# Single substitutions in an antibody Fv designed against a papain-family domain

The target is a peptidase C1A papain C-terminal domain-containing protein from Pentapetalae.

Target sequence: MVPKNDEEALLKAAANQPVSVALEGTGRDFQLYSGGVFTGDCGNSLTHAATIVGYGTSEEGLNYWLIKNSWGETWGENGYMRIQRNVETQGGLCGIAMKASYPIA

Starting Fv, with the heavy chain (HC) and light chain (LC) each numbered sequentially: VH: EVKLVESGGGLVKPGGSLKLSCAASGFTLHLRLLSWVRQTADKRLEWVASIITENDLHYSGSVKGRFTISRDIARNILYLQMSSLRSEDTAMYYCARLRFFDEKTAYWGQGTLVTVSA VL: DVVVTQTPLSLPVSLGDQASISCRSSQSLVNGNGIDFLEWYLQKPGQSPKLLIYKVSNRASGVPDRFSGSGSGTDFTLKISRVEAEDLGVYYCFQTTYRPYTFGGGTKLEIK

Modelled complex:
Amino acid sequence: MVPKNDEEALLKAAANQPVSVALEGTGRDFQLYSGGVFTGDCGNSLTHAATIVGYGTSEEGLNYWLIKNSWGETWGENGYMRIQRNVETQGGLCGIAMKASYPIA
Amino acid sequence: EVKLVESGGGLVKPGGSLKLSCAASGFTLHLRLLSWVRQTADKRLEWVASIITENDLHYSGSVKGRFTISRDIARNILYLQMSSLRSEDTAMYYCARLRFFDEKTAYWGQGTLVTVSA
Amino acid sequence: DVVVTQTPLSLPVSLGDQASISCRSSQSLVNGNGIDFLEWYLQKPGQSPKLLIYKVSNRASGVPDRFSGSGSGTDFTLKISRVEAEDLGVYYCFQTTYRPYTFGGGTKLEIK
């Protein structure tokens, strides 16, 4: 279990293993994602499952989560999407920090 | 400077095994589209395998079940474990960081030759 | 598997000529976000392949602007506006929309 609405805790969890998350994937900006780091409009109606598989900072200086979404290998870039990390919104962009979990060994 | 250096190629009999290594410098392996690509004597290129994370490994149909891609993050080395080798696996094997997301180029090593012959 | 077919197999040119290489895919390379993941590589003799163009028309770092890519879906073209001696070698197109990723058979650019 990852503390809710805490992107710092989510980052610590993602540094050690993949993290299951839920996010809002129904918005127009999200559906029109064409690459790079997603920074578009997004709410927090958790409609889609994804897995955080890493994080980093882009060449342009944007912090991101690297996610593997449930839409298959031909969506995004090789089945992956980068979504902005450390936004002002408490639950993270698209609610990514609202419902995060990973198996405890 | 990004650099990839393959090693471990050689002559092996059909049915044998061989492990290739790729030492990377100038970048870390984490979250890259790391791949093996081979080139046969007729100059055809064939993608062999890719790894993004330890939970996301992909293989061409011709090698699936016989080859295993892996990496050692701490040592910055990419591997290809080859088993049940066949004559058609004879090729120059390149280690590559293929273009991914906002990357504006790709990097390939100089290759290591694998010859499978009775 | 997606088959990518290049034409011509051999392209003799004089230095300074324009060159055009065609790449045709057995199915559309447009992914779920409307992006074609089609790349072009050049392999000079004795060297590994070097990326020239990615996502159809974007020049890779350090690639001169005499190289341009175009096309969409199933038909793609690489153009060299003025061939120089350093451009000689074998050109490959490469698709990564679908796994397995597949290369074209190559086009050898050589002097007449």
């Amino acid at each position: 279990m990852v503390p809710k609405n805490d992107e710092e805790a989510l980052l610590k969890a993602a540094a050690n293993q993949p993290v299951s998350v839920a996010l809002e994937g129904t918005g127009r900006d999200f559906q029109l994602y064409s690459g790079g780091v997603f920074t578009g409009d997004c709410g927090n109606s958790l409609t889609h499952a994804a897995t955080i598989v890493g994080y980093g900072t882009s060449e342009e200086g944007l912090n991101y989560w690297l996610i593997k979404n449930s839409w298959g290998e031909t969506w995004g870039e090789n089945g992956y999407m980068r979504i902005q990390r450390n936004v002002e919104t408490q639950g993270g962009l698209c609610g990514i920090a609202m419902k995060a979990s990973y198996p405890i060994a | 400077e990004v650099k990839l250096v393959e090693s471990g190629g050689g002559l092996v009999k059909p049915g044998g095994s061989l492990k290739l290594s790729c030492a990377a410098s100038g970048f870390t392996l984490h979250l890259r589209l790391l791949s093996w690509v081979r080139q046969t004597a007729d100059k055809r290129l064939e993608w062999v395998a890719s790894i993004i994370t330890e939970n996301d490994l992909h293989y061409s149909g011709s090698v699936k079940g016989r080859f295993t891609i892996s990496r050692d993050i701490a040592r910055n080395i990419l591997y290809l474990q080859m088993s049940s080798l066949r004559s058609e696996d004879t090729a120059m094997y390149y280690c590559a960081r293929l273009r991914f997301f906002d990357e504006k180029t790709a990097y390939w090593g100089q290759g290591t030759l694998v010859t499978v012959s009775a | 598997d997606v088959v990518v077919t290049q034409t011509p197999l051999s392209l003799p040119v004089s230095l300074g000529d324009q060159a055009s290489i065609s790449c045709r895919s057995s199915q559309s390379l447009v992914n779920g976000n409307g992006i074609d993941f089609l790349e072009w590589y050049l392999q000079k003799p004795g060297q590994s392949p070097k990326l020239l163009i990615y996502k159809v028309s974007n020049r890779a770092s350090g690639v001169p602007d005499r190289f341009s890519g175009s096309g969409s879906g199933t038909d793609f073209t690489l153009k060299i506006s003025r061939v120089e001696a350093e451009d000689l070698g074998v050109y490959y197109c490469f698709q990564t929309t679908y796994r397995p990723y597949t290369f074209g058979g190559g086009t050898k650019l050589e002097i007449k």

All structures and effects on binding described here are computed predictions, best read as plausible estimates, and none has been measured.

## HC R99F

The mutant HC R99F, in CDR-H3, is far inferior by the score to the starting design, which remains the parent sequence. The arginine forms a salt bridge with target E77, a loop residue, and phenylalanine has no charge to offer that carboxylate. The mutant cannot be placed on the target with confidence, so any further effect of the ring is unclear.

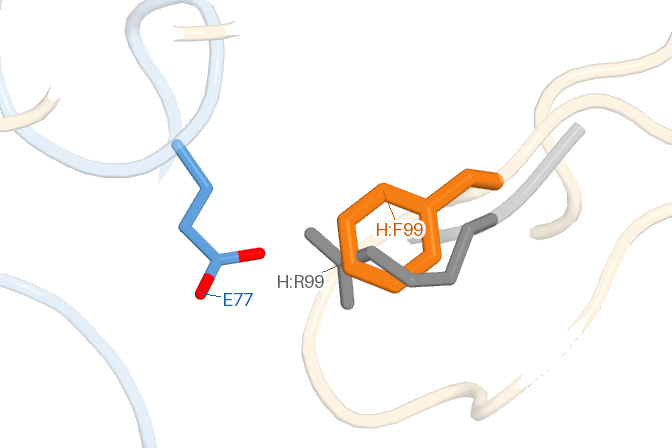
HC R99F beside target E77, with the old side chain in gray, the new one in orange and the target in blue. Each close-up shows one of several predicted models, with close polar atoms joined by dashes; some don't hold up in repeat predictions, and the text doesn't count them.

## HC F100W

At the next CDR-H3 position, HC F100W is superior by the score and joins the parent sequence. Phenylalanine packs against target N78 and Y80. Tryptophan keeps the Y80 contact, reaches target L66, and hydrogen bonds to N78 and the backbone of E77. The indole probably suits this junction of strands and loop because it combines a broad nonpolar face with a hydrogen bond donor.

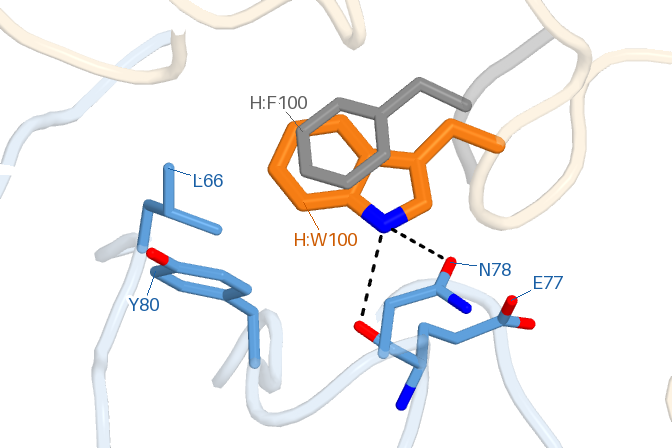
HC F100W with target L66, E77, N78 and Y80.

## LC R99Y

By the score, LC R99Y in CDR-L3 is inferior to the parent sequence and is discarded. Arginine lies against target E73, forms a salt bridge with it and hydrogen bonds to the backbone of target N78, whereas tyrosine retains only the packing. New hydrogen bonds, from HC H58 to target E73 and from LC N31 to the target T74 backbone, apparently fail to compensate. HC D56 also ends up near E73, bringing two negative charges together.

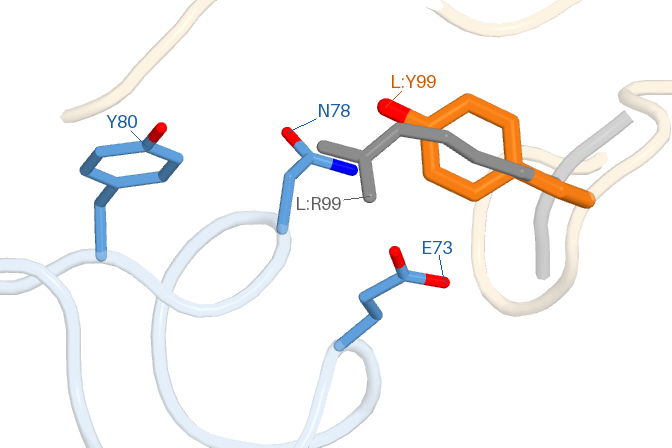
LC R99Y with target E73, N78 and Y80.

## HC N55R

HC N55R, in CDR-H2, leaves the score essentially unchanged and is not adopted. Asparagine only grazes target P18, while the longer arginine rests against it. The new charge finds no partner, and this small gain in contact seems to count for little.

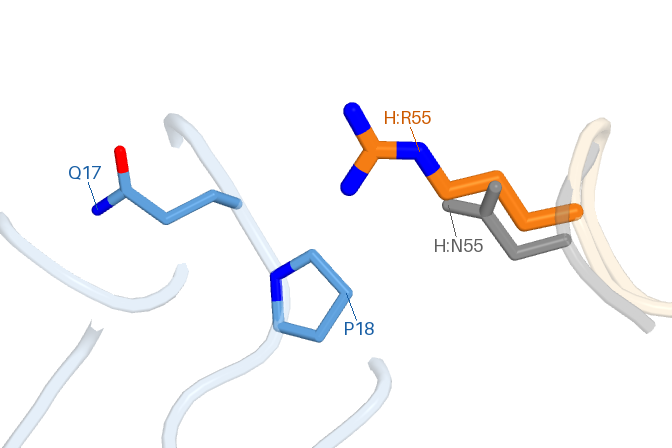
HC N55R near target Q17 and P18.

## LC G32M

The CDR-L1 substitution LC G32M proves superior by the score and is carried forward with HC F100W. Glycine contributes only a hydrogen bond between its backbone and that of target T74. Methionine preserves this bond and lays its side chain against target W71, T74 and W75. A flexible, nonpolar group can adapt to aromatic surfaces, so the likely benefit is extra packing at no cost to the backbone pairing.

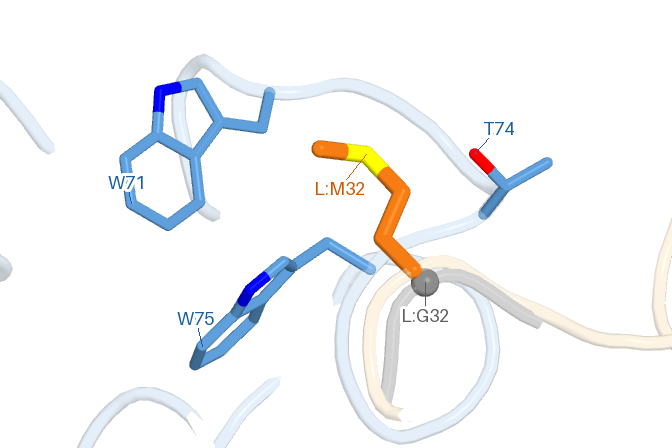
LC G32M with target W71, T74 and W75.

## LC N33S

One residue along, LC N33S gives a mutant that is markedly inferior by the score, and the parent sequence stands. Asparagine hydrogen bonds to the backbone at target Q31 and G76 and packs against target Y33 and W75. The shorter serine instead bonds to the backbone of target L32 and Y33 and touches L32 and S34. The amide appears to matter because it bridges two separate stretches of the target, while serine engages only one.

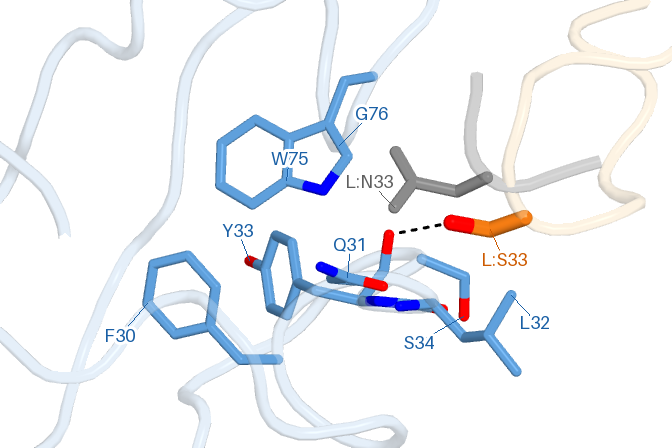
LC N33S with target residues F30 to S34, W75 and G76.

## LC F37N

The score barely distinguishes LC F37N, also in CDR-L1, from the parent sequence, so phenylalanine stays. Its ring lies against target E77, while asparagine makes no lasting contact. Elsewhere, HC W100 gains packing on target E77 and LC Y101 hydrogen bonds to target N78, which may offset the loss.

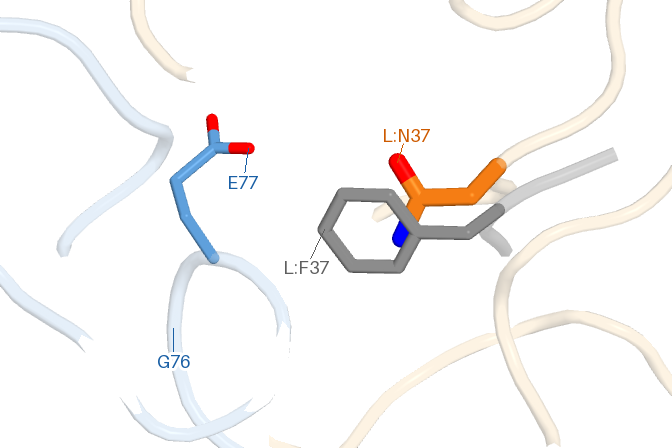
LC F37N beside target G76 and E77.

## HC H58R

With HC H58R in CDR-H2, the design is superior by the score, and this mutant becomes the parent sequence. Histidine makes only glancing contact with target Y80. Arginine extends to target E73, packing against it and forming a salt bridge, and also hydrogen bonds to the target N78 backbone. LC R99 gives up its packing and a backbone hydrogen bond with E73. The exchange is presumably favorable because a weakly engaged position now supplies a long, cationic partner for the acidic loop.

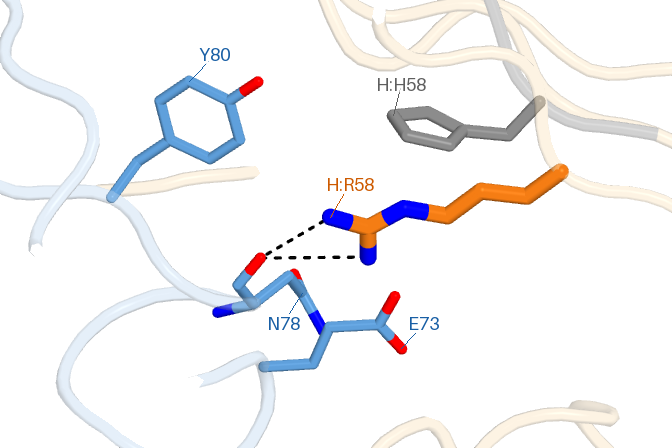
HC H58R with target E73, N78 and Y80.

## LC Y98F

LC Y98F, in CDR-L3, is about level with the parent sequence by the score and is not retained. Both rings pack against target T74, which suggests that the tyrosine hydroxyl contributes little.

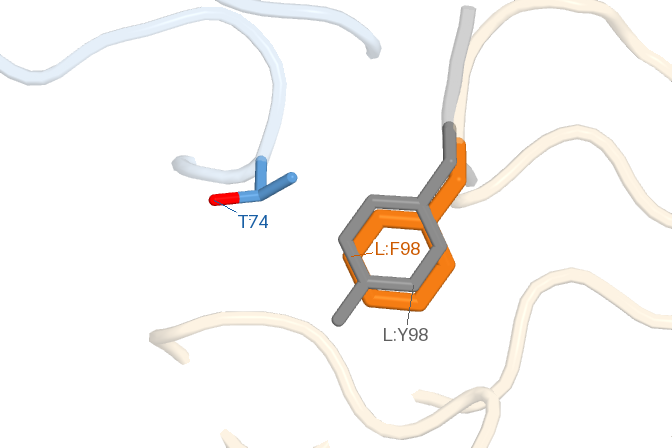
LC Y98F beside target T74.

## HC F101V

The CDR-H3 mutant HC F101V is greatly inferior by the score and is rejected. Phenylalanine sits among target L66, E77, Y80, M81 and R82, with a backbone hydrogen bond to E77. Valine touches only E77 and R82 and loses that bond, probably because its short, branched side chain cannot fill the site. HC K104 gains a salt bridge with target E60, while LC K55 loses its hydrogen bond to the target S34 backbone.

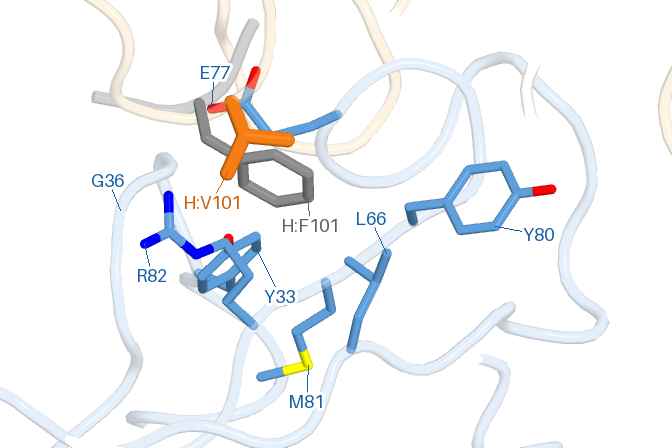
HC F101V with target residues including L66, E77, Y80, M81 and R82.

## LC N33Y

LC N33Y is far inferior by the score, so asparagine stays in CDR-L1. Tyrosine packs widely, against target Q31, Y33, W75, G76 and M81, and hydrogen bonds to W75, but forfeits the asparagine's bonds to the Q31 and G76 backbone. LC R99 regains packing on target E73, and LC K55 loses its bond to target S34. Serine and tyrosine both lack the same two backbone bonds, suggesting that these matter more than the extent of contact.

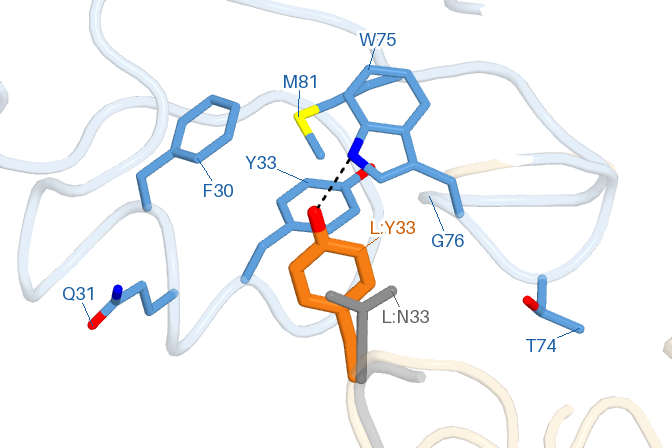
LC N33Y with target residues including Q31, Y33, W75, G76 and M81.

## HC R99N

Asparagine in place of the CDR-H3 arginine, HC R99N, is inferior by the score and is dropped. The salt bridge to target E77 disappears with no stable contact in its place, and the bond from LC K55 to the target S34 backbone is lost too. Since neither phenylalanine nor a small polar residue matches arginine, the position seems to favor length and positive charge.

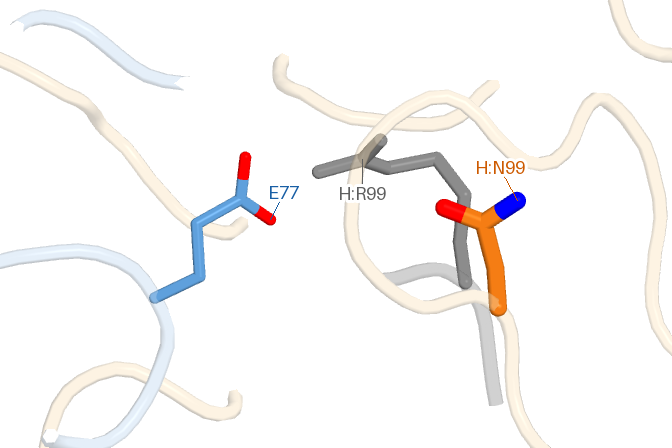
HC R99N beside target E77.

## HC F101Y

Although it adds only a hydroxyl, HC F101Y is drastically inferior by the score and is not kept. No reliable binding arrangement is predicted, so contacts cannot explain the result. One possibility is that the site around the phenylalanine, which includes target L66, Y80 and M81, has no room or partner for a polar tip. Together with valine, this points to a need for a close nonpolar fit.

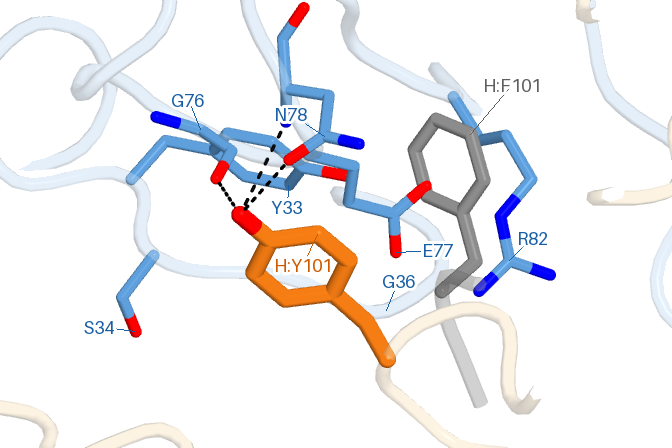
HC F101Y with target residues including G76, E77, N78 and R82.

## HC R58T

Replacing the adopted CDR-H2 arginine through HC R58T yields a mutant inferior by the score, and the parent sequence is unchanged. Threonine holds no persistent contact, losing the interactions with target E73 and the N78 backbone. LC R99 moves in to pack against E73 and hydrogen bond with both residues, apparently without making up the difference. Like histidine, threonine seems to lack the reach and charge that this position rewards.

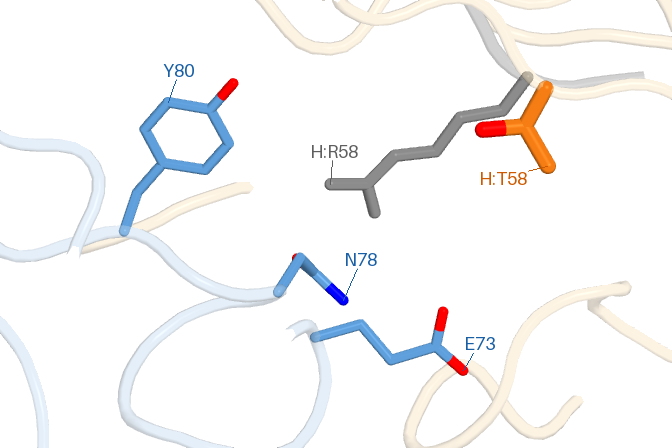
HC R58T with target E73, N78 and Y80.

## LC F37N with HC R58 present

Made on a parent sequence that now includes HC R58, LC F37N is again comparable by the score and again not adopted. The ring's packing on target E77 is lost without replacement, and this time the HC R99 salt bridge to E77 goes as well. The contacts do not explain this tolerance, which cautions against attributing the value of HC R99 entirely to that bridge.

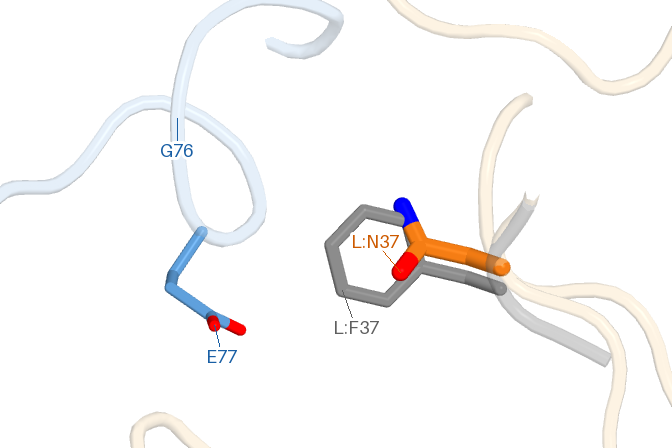
LC F37N in the later parent sequence, beside target G76 and E77.

## HC F101P

By the score, HC F101P is much inferior to the parent sequence, which keeps its phenylalanine. Proline touches only target E77 and N78, abandoning L66, Y80, M81 and R82. It also lacks a backbone NH, and the backbone bond to E77 is gone.

The disturbance spreads: HC T53 leaves target V53, HC R58 stops packing on target E73, HC R99 loses its salt bridge, and HC D102 approaches the similarly charged target E77. New contacts from HC W100 to target E77 and from LC N33 to target S34 do not rescue the mutant. Proline probably both underfills the site and distorts CDR-H3.

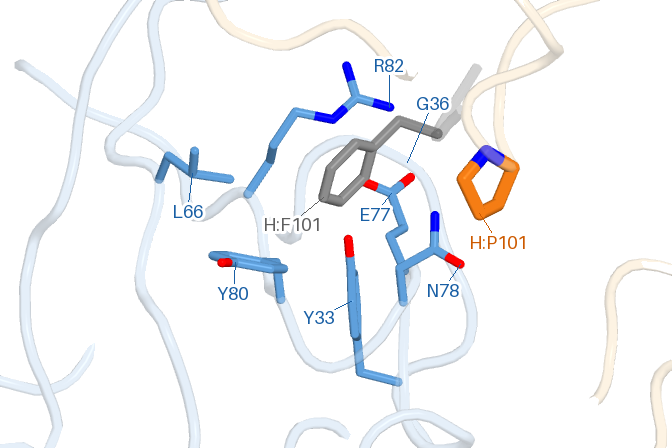
HC F101P with target residues including L66, E77, N78, Y80 and R82.

## HC T53Y

In CDR-H2, HC T53Y makes no appreciable difference to the score, and threonine is retained. Threonine packs against V53 on a target strand, and tyrosine keeps that contact while adding target P18. As with HC N55R, reaching P18 brings no evident benefit.

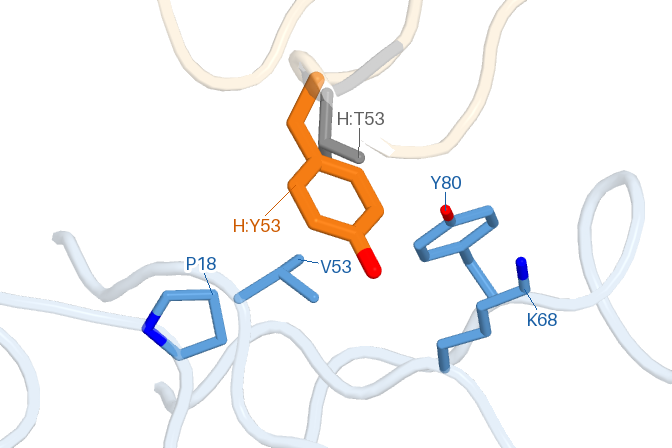
HC T53Y with target P18, V53, K68 and Y80.

## HC T53R

At the same position, HC T53R is inferior by the score and is set aside. Arginine maintains the packing on target V53 and both packs against and hydrogen bonds to target Y80, but HC D56 loses its salt bridge with target K68. Because the bulky tyrosine is tolerated, the likelier problem is a positive charge disturbing this nearby ion pair.

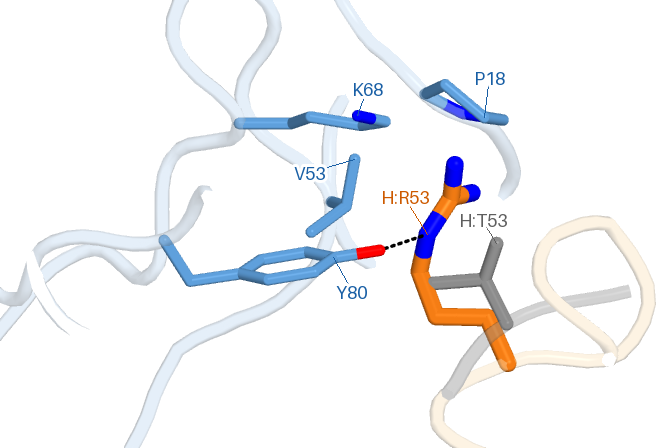
HC T53R with target P18, V53, K68 and Y80.

## The resulting design

The best design combines HC F100W, LC G32M and HC H58R. It is far superior by the score to the starting Fv, and its interface is predicted with confidence.

Final sequence: VH: EVKLVESGGGLVKPGGSLKLSCAASGFTLHLRLLSWVRQTADKRLEWVASIITENDLRYSGSVKGRFTISRDIARNILYLQMSSLRSEDTAMYYCARLRWFDEKTAYWGQGTLVTVSA VL: DVVVTQTPLSLPVSLGDQASISCRSSQSLVNMNGIDFLEWYLQKPGQSPKLLIYKVSNRASGVPDRFSGSGSGTDFTLKISRVEAEDLGVYYCFQTTYRPYTFGGGTKLEIK

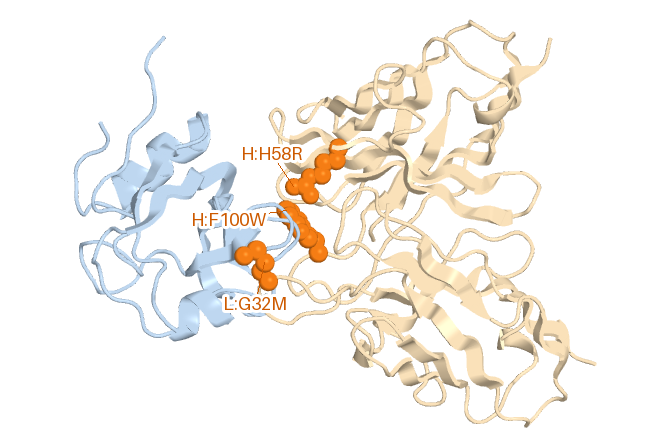
The whole final complex, with the target in pale blue, the binder in pale orange and the side chains that differ from the start as orange spheres.

## What the target wants from a binder

The predictions favor an aromatic core in CDR-H3: phenylalanine at HC 101 against target L66, Y80, M81 and R82, and tryptophan at HC 100 to pack on Y80 while hydrogen bonding to E77 and N78. Around this core they favor long, positive side chains facing the acidic loop, with arginines at HC 58 and LC 99 for target E73 and at HC 99 for target E77. In CDR-L1, they favor methionine at LC 32 against target T74 and W75, and asparagine at LC 33 to link the backbone at target Q31 and G76.

HC 55, LC 37 and LC 98 tolerate the substitutions tried, as HC 53 tolerates tyrosine, but none offers a predicted gain. The predictions argue against shrinking, hydroxylating or rigidifying HC F101, replacing LC N33 with serine or tyrosine, and exchanging the three arginines for neutral residues. They also disfavor arginine at HC 53, where its added contacts come at the expense of the salt bridge between HC D56 and target K68.